# Mutational analysis of a nanobody against a shark C-type lectin-like protein

The target is a C-type lectin-like protein, or one domain of it, from the bamboo shark family Hemiscylliidae.

Target sequence: MARRYCPSGFIYFGYCYKFVLEKKTWIDAELHCQHLSPGGHLASLHGMEQNNVLAEMIRNSQNKCAPIWIGLNDVHKEGTFQWSDGSASDFMYWMKGEPNNLDGTEHCGQILFENSVQWNDARCSSPLCFLCSYKLPSPCCE

The binder is a 113-residue nanobody (VHH) with the starting sequence: EVQLVESGGGVVQPGGSLRLSCVASRIISEYYIMAWYRQTPGNQRDWLATIIPKDRTVYADSVKGRFTVSRDNAKNTVYLQMNSLRPEDTALYYCRDLNFGYWGQGTLVTVSS

Modelled complex:
């Protein structure tokens, strides 16, 4: 069952996470994720365990496309970051000195893979690879 | 659904070592994501370590360098090797299936002189 609903992705707590090795602006990446499945979005992060495990899963699957987009953005209000999937901003893992809002334009969140898997803000128009997530159907009948 | 049974807990002196085992009721393949947690009375369960496909591992800062997670798929078993144990490592230790969130029953580790 789970393999049918998460092709080429990995399952973590009943969500399918799919790394997309195609560079897109943040908004185009978010739209891509929304089209994968009802309720799909760029992934949100809510704890150290999840952040580190998902980053290691990405590292395990490929090694040539980093940094990557996640669902974090301040497009609604400059300097106020929120998740595109509407989930609570209950966990922060910014790199020291971030977000720095260097040029005062819209910024979106990316995971770095150099020394840590902390977050940085980057211009939302930059084309990056990205991580989608969507909830798997409930296993009601098995 | 998978049943998970931890074992190997016990009493050990500070600086000592223990190896915990977690046996699954069905085959755990390389696609399973398995983790260890611990809990002290009155607190939430704290994540310690996770093993993912290709036996790659991720650790919480509090145990990095002291604890090692591994697995033996032929035995449906995940291990937690705990070295340089400290009194603050005293807790009930749980394994967990992270694909769907199933818990084991726990095994008690006591670190005391």
């Amino acid at each position: 069952m789970a393999r049918r609903y998460c092709p080429s992705g990995f399952i973590y707590f009943g969500y399918c996470y799919k790394f997309v090795l195609e560079k897109k602006t943040w908004i185009d990446a978010e739209l891509h994720c929304q089209h994968l499945s009802p309720g799909g979005h760029l992934a949100s992060l809510h704890g150290m365990e999840q952040n580190n495990v998902l980053a290691e899963m990405i590292r395990n699957s490929q090694n040539k496309c980093a940094p990557i987009w996640i669902g974090l953005n301040d497009v609604h209000k400059e300097g106020t970051f929120q998740w595109s999937d509407g989930s609570a901003s209950d966990f922060m893992y910014w790199m020291k000195g971030e977000p720095n809002n260097l040029d005062g334009t819209e910024h979106c969140g990316q995971i770095l893979f150099e020394n840590s898997v902390q977050w940085n803000d980057a211009r939302c128009s930059s084309p990056l690879c990205f991580l989608c997530s969507y909830k798997l159907p409930s296993p009601c009948c098995e | 659904e998978v049943q998970l049974v931890e074992s190997g807990g016990g009493v050990v002196q500070p600086g000592g070592s223990l190896r915990l085992s977690c046996v699954a009721s069905r085959i755990i393949s390389e696609y399973y994501i398995m983790a260890w947690y611990r809990q002290t009375p009155g607190n939430q369960r704290d994540w310690l370590a996770t093993i993912i496909p290709k036996d790659r591992t991720v650790y919480a800062d509090s145990v990095k360098g002291r604890f090692t997670v591994s697995r033996d798929n032929a035995k449906n078993t995940v291990y937690l090797q705990m070295n340089s144990l400290r009194p603050e490592d005293t807790a009930l230790y749980y394994c967990r299936d992270l694909n769907f969130g199933y818990w084991g029953q726990g095994t008690l580790v006591t670190v005391s002189s």

The site on the target has two main parts: a strand and loop spanning I11, Y12, F13 and G14, and a helical face carrying E49, N52, V53, E56, M57 and N60. In the starting design, the binder's CDR3 meets the strand and loop, while CDR2, one CDR1 residue and two framework aromatics cover the helix. Numbering is sequential along each chain and follows no antibody scheme.

All structures and binding effects described here come from computation rather than measurement. Each candidate is built from, and compared with, the best design so far, called the baseline.

## Candidate 1: N99->S

With N99->S in place, predicted binding falls sharply. In CDR3, N99 packs against target I11 and hydrogen-bonds to its backbone, while its own main chain pairs with target F13 and G14. The serine variant cannot be placed reliably on the target, so which contacts fail is unknown.

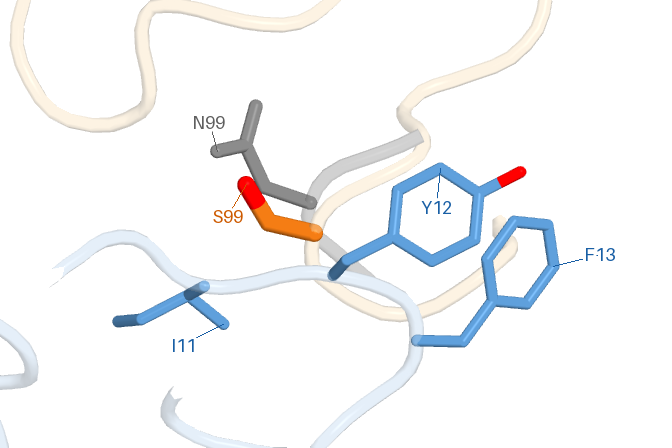
Binder mutation N99->S, with the old side chain in gray, the new one in orange and target I11, Y12 and F13 in blue. The close-ups each come from a single predicted structure, whose polar contacts are dashed; the description keeps to bonds found in a majority of the models.

## Candidate 2: R96->F

As a variant of the baseline, R96->F is predicted to be a much weaker binder. R96 in CDR3 lies against target F13. A second phenyl ring could in principle stack there, but no dependable binding mode emerges, perhaps because a rigid ring fits less easily than the flexible arginine.

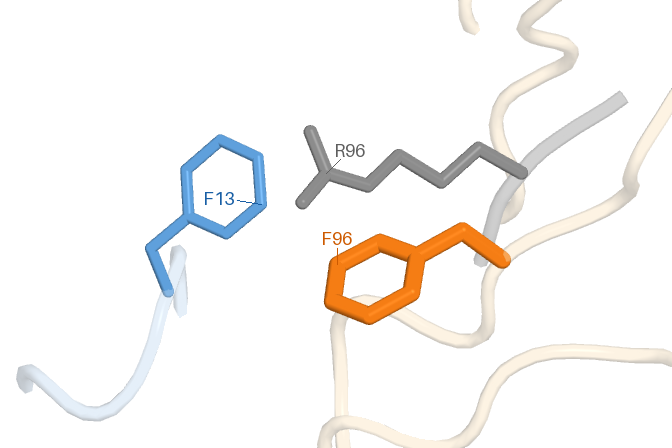
Binder mutation R96->F beside target F13.

## Candidate 3: K54->H

With K54->H in place, the target is expected to be engaged less well than by the baseline. K54 in CDR2 rests against target N60 and hydrogen-bonds to its backbone. Histidine preserves the packing but loses the bond, plausibly because it lacks lysine's reach.

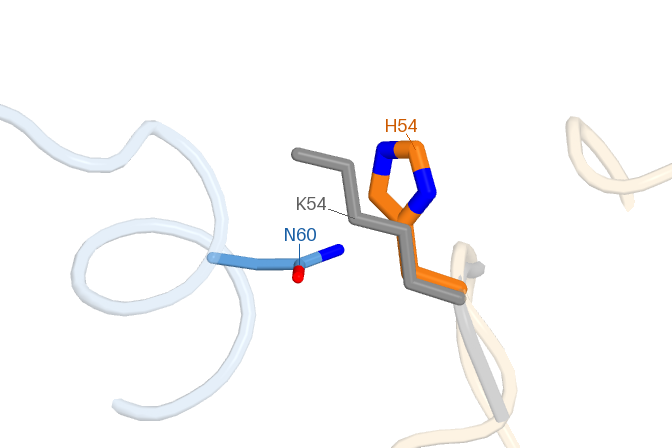
Binder mutation K54->H beside target N60.

## Candidate 4: P53->Y

The model indicates that P53->Y weakens the interface. P53 in CDR2 contacts target M57, and its backbone hydrogen-bonds to target N60. Tyrosine still meets M57 and adds a bond to its backbone, but both position 53 and binder K54 lose hold of N60. The new bond apparently does not repay that loss.

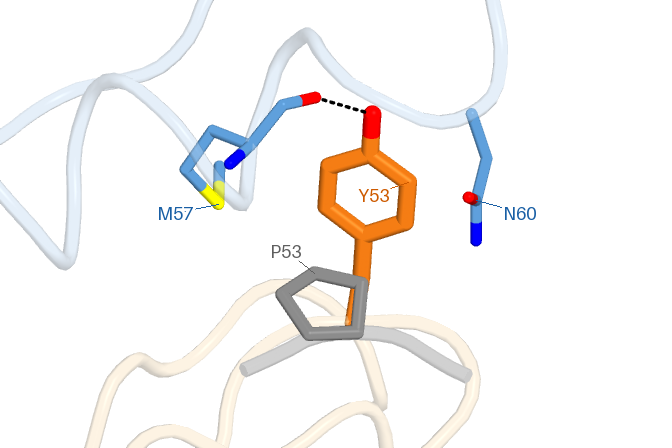
Binder mutation P53->Y with target M57 and N60.

## Candidate 5: P53->L/K54->F

Within the binder, the P53->L/K54->F change greatly decreases computed affinity. The original CDR2 pair packs against target M57 and N60 and hydrogen-bonds to the latter, whereas neither replacement keeps a stable contact. Hydrophobic bulk seems a poor substitute for the original loop geometry, although the two effects cannot be separated.

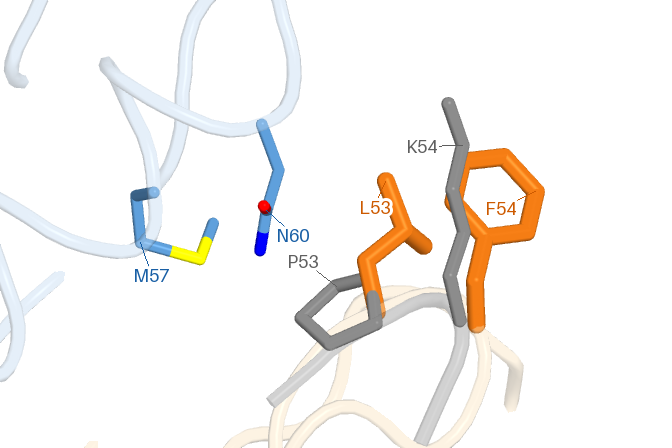
Binder mutations P53->L/K54->F with target M57 and N60.

## Candidate 6: R56->Q/N99->Y

The model suggests that R56->Q/N99->Y leaves affinity far lower than before. R56 in CDR2 lies along target E56 and N60 and forms a salt bridge with E56, which neutral glutamine cannot reproduce. Tyrosine introduces a large ring where N99 bonds to the backbone of target I11. The modelled complex is too uncertain to show which change matters more.

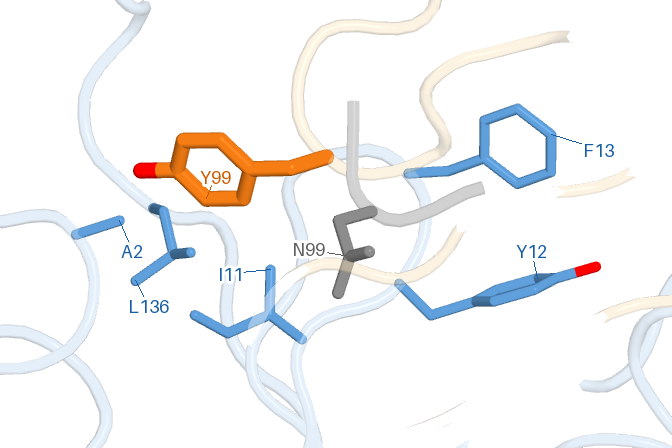
Binder mutation N99->Y with target A2, I11, Y12, F13 and L136.

## Candidate 7: N99->G

With N99->G in place, modelled binding drops steeply. Glycine retains the main-chain bonds to target F13 and G14, and binder F100 gains a contact with target P139, but position 99 no longer packs against or bonds to target I11. Backbone pairing alone appears insufficient. The starting design remains the baseline.

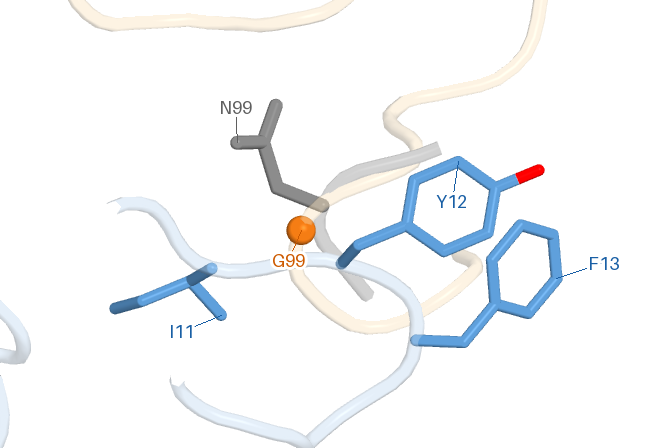
Binder mutation N99->G with target I11, Y12 and F13.

## Candidate 8: S29->E/L98->P

The S29->E/L98->P variant is predicted to be a stronger binder, and it becomes the baseline. Position 29 in CDR1 has no persistent target contact before or after. In CDR3, proline keeps leucine's packing against target Y12 and F13 but loses the main-chain bond to F13.

Nearby, binder N99 now bonds to the F13 backbone through its side chain instead of its main chain. Binder R96 loosens from F13, and K54 loses its bond to target N60. These contacts do not readily explain the gain, and neither mutation can be credited alone.

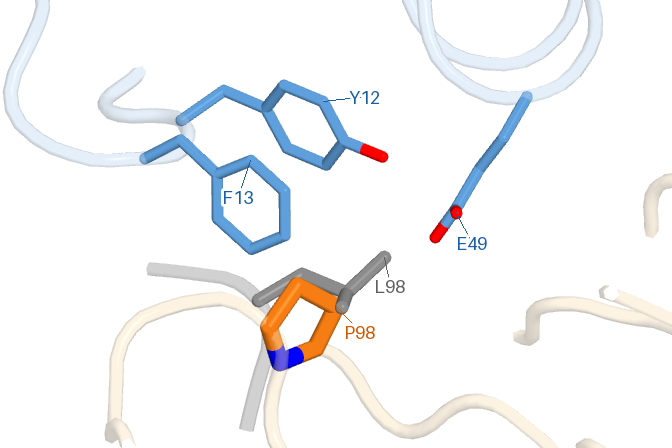
Binder mutation L98->P with target Y12, F13 and E49.

## Candidate 9: N99->S

With N99->S in place, the target is predicted to be engaged better than by the baseline, and the mutation is carried forward. Serine keeps the packing and hydrogen bond with target I11 but gives up the side-chain bond to F13. Binder P98 gains a main-chain bond to F13, while target Y12 gains packing from binder I33 and a hydrogen bond from T50.

The same mutation fares very badly in candidate 1. One plausible reading is that the neighboring proline reshapes CDR3 so that a shorter polar side chain now fits.

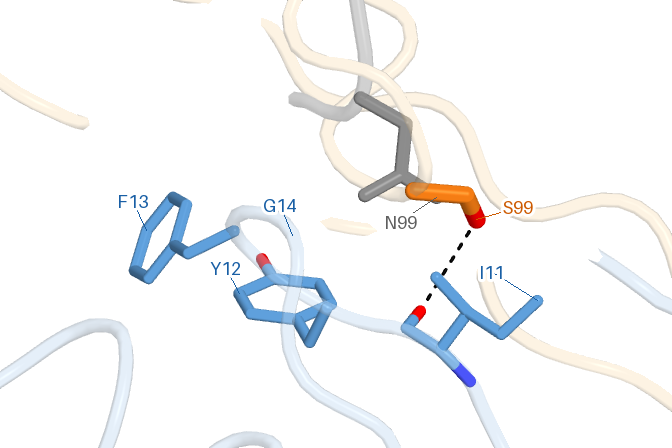
Binder mutation N99->S with target I11, Y12, F13 and G14.

## Candidate 10: P53->F

According to the model, P53->F weakens the interface. Phenylalanine maintains contact with target M57 and reaches target F10, but the backbone bond to N60 disappears. As with tyrosine, an aromatic ring seems to cost more at N60 than it gains elsewhere.

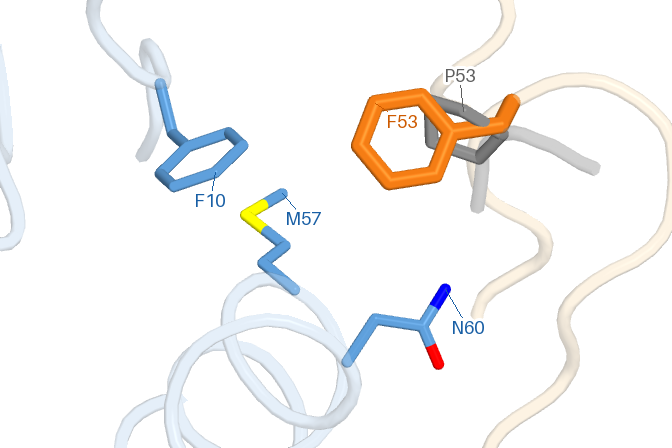
Binder mutation P53->F with target F10, M57 and N60.

## Candidate 11: E29->S/P53->F

The E29->S/P53->F change markedly decreases the binder's predicted affinity. F53 contacts only target M57, again without the bond to N60, and binder R56 sits near the like-charged target R59. Serine also removes a glancing contact between E29 and target R3. Because the loss exceeds that from P53->F alone, E29 probably contributes, possibly through electrostatic attraction to R3.

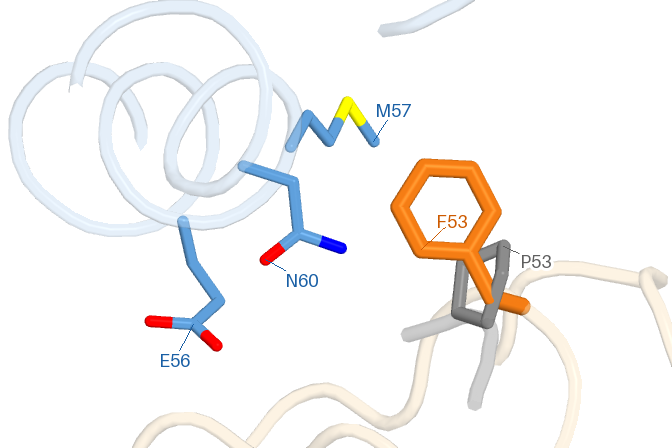
Binder mutation P53->F with target E56, M57 and N60.

## Candidate 12: I52->N/S99->T

The model suggests that I52->N/S99->T leaves affinity much lower than before. I52 in CDR2 nestles against target E56, M57 and N60, and asparagine makes this nonpolar position polar. Threonine keeps the hydroxyl of S99 but adds a methyl group near target I11. Either could be disruptive, and no trustworthy bound arrangement is available to distinguish them.

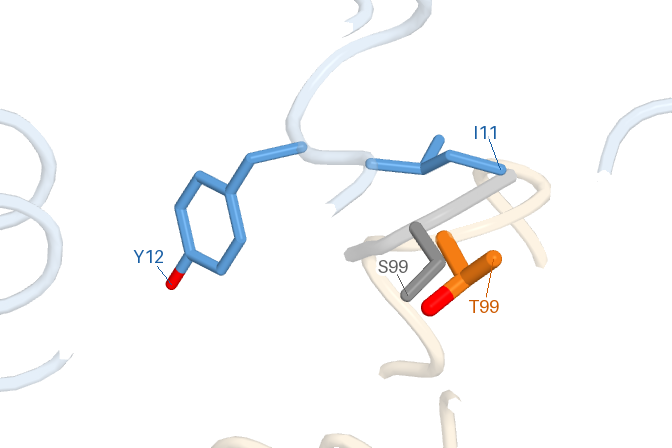
Binder mutation S99->T, superimposed on the baseline pose, with target I11 and Y12.

## Candidate 13: I52->L/F100->W

With I52->L/F100->W in place, computed binding falls. In CDR3, tryptophan keeps the contacts of F100 with target A2 and I11 and extends to L136 and P139. Leucine retains target E56 and M57 but loses N60, as does the backbone of binder P53. The loss at N60 may outweigh the wider aromatic contact, though neither mutation is tested alone.

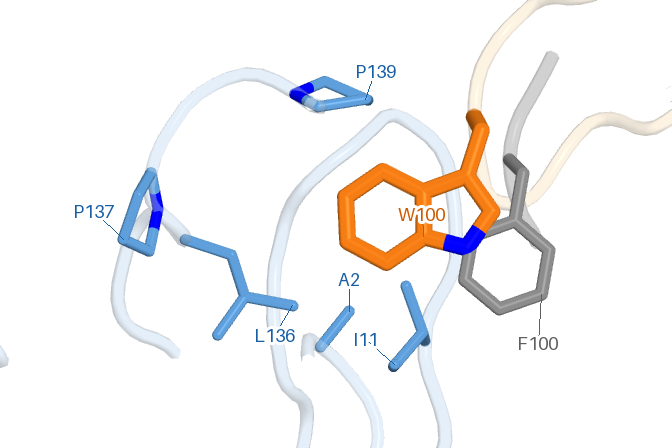
Binder mutation F100->W with target A2, I11, L136, P137 and P139.

## Candidate 14: R96->I

As a variant of the baseline, R96->I is expected to be a weaker binder. R96 only grazes target F13 at this stage, and isoleucine makes no lasting contact. Elsewhere, binder Y37 loses its packing against target E49, and binder T50 its bond to target Y12. Arginine may therefore act indirectly, by supporting the surrounding binding surface.

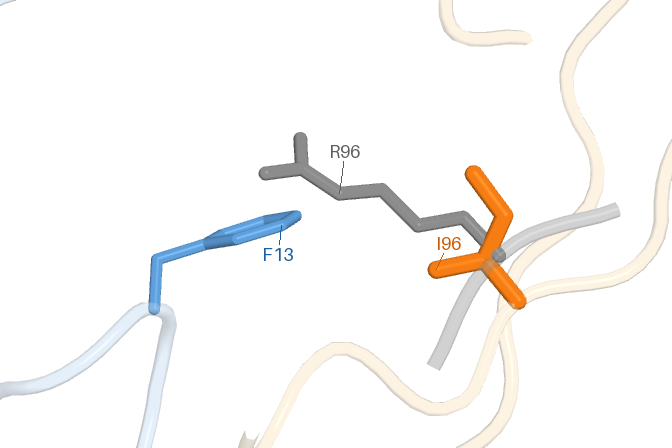
Binder mutation R96->I beside target F13.

## Candidate 15: P53->T/S99->Y

With P53->T/S99->Y in place, modelled engagement of the target is poorer than for the baseline. Threonine loses proline's contacts with target M57 and N60. Tyrosine lies against target A2 and I11 without serine's hydrogen bond, while binder F100 loses both of those partners, suggesting that the rings compete for one surface. The binder shifts on the target, and its R56 gains a bond to the backbone of target E56.

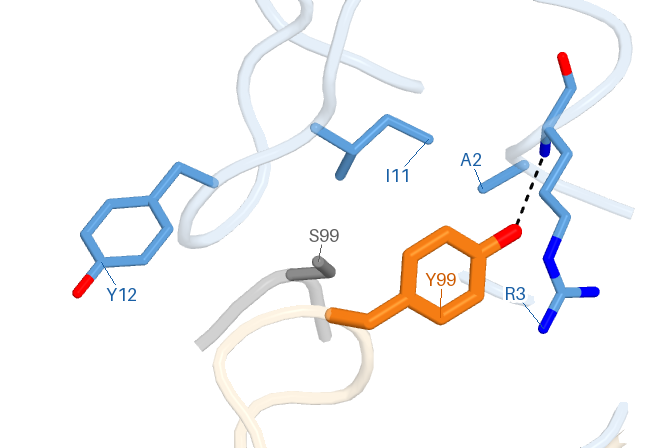
Binder mutation S99->Y with target A2, R3, I11 and Y12.

## Candidate 16: I28->T/P98->A

The model indicates that I28->T/P98->A strengthens the interface, and both mutations are kept. Position 28 in CDR1 has no stable target contact in either form. Alanine preserves proline's packing against target Y12 and F13 and its main-chain bond to F13. Binder S99 gains its own main-chain bond to F13 and F100 reaches target P139, although T50 loses its bond to Y12. Removing the proline ring may let CDR3 pair more fully with the target backbone, but a contribution from T28 cannot be excluded.

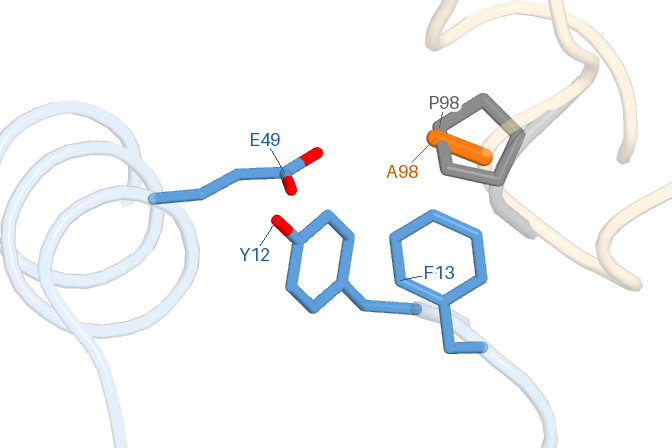
Binder mutation P98->A with target Y12, F13 and E49.

## Final design: I28->T/S29->E/L98->A/S99 from N99

Candidate 16 is the best design overall. It carries I28->T/S29->E/L98->A/N99->S, has a confidently modelled interface and is predicted to bind far better than the starting nanobody.

Final sequence: EVQLVESGGGVVQPGGSLRLSCVASRITEEYYIMAWYRQTPGNQRDWLATIIPKDRTVYADSVKGRFTVSRDNAKNTVYLQMNSLRPEDTALYYCRDASFGYWGQGTLVTVSS

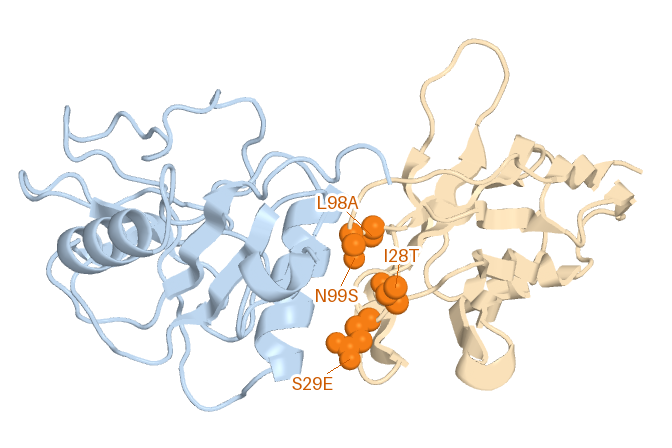
The final complex, with the target in pale blue, the binder in pale orange and the side chains that differ from the start as orange spheres.

## What the predictions favor

At the target's strand and loop, the predictions favor a CDR3 that pairs its main chain with F13 and G14. Binder A98 is large enough to contact target Y12 and F13, and aromatic F100 covers target A2, I11 and P139. Position 99 does best with a compact polar residue, with the choice between asparagine and serine depending on the surrounding sequence. Candidates carrying glycine, threonine or tyrosine there lose ground, the last two only tested alongside other mutations.

At the helix, the favored binder keeps its original CDR2: nonpolar I52 and P53 against target M57, the long donor K54 bonded to target N60, and cationic R56 paired with target E56. Binder I33 contacts Y12 and M57 of the target, and framework Y37 and W47 meet its E49, but these positions are not varied.

The predictions also favor arginine at binder position 96 and, more tentatively, glutamate at 29, despite their modest contacts. They argue against replacing P53, and against trading hydrogen bonds to target N60 for larger hydrophobic side chains.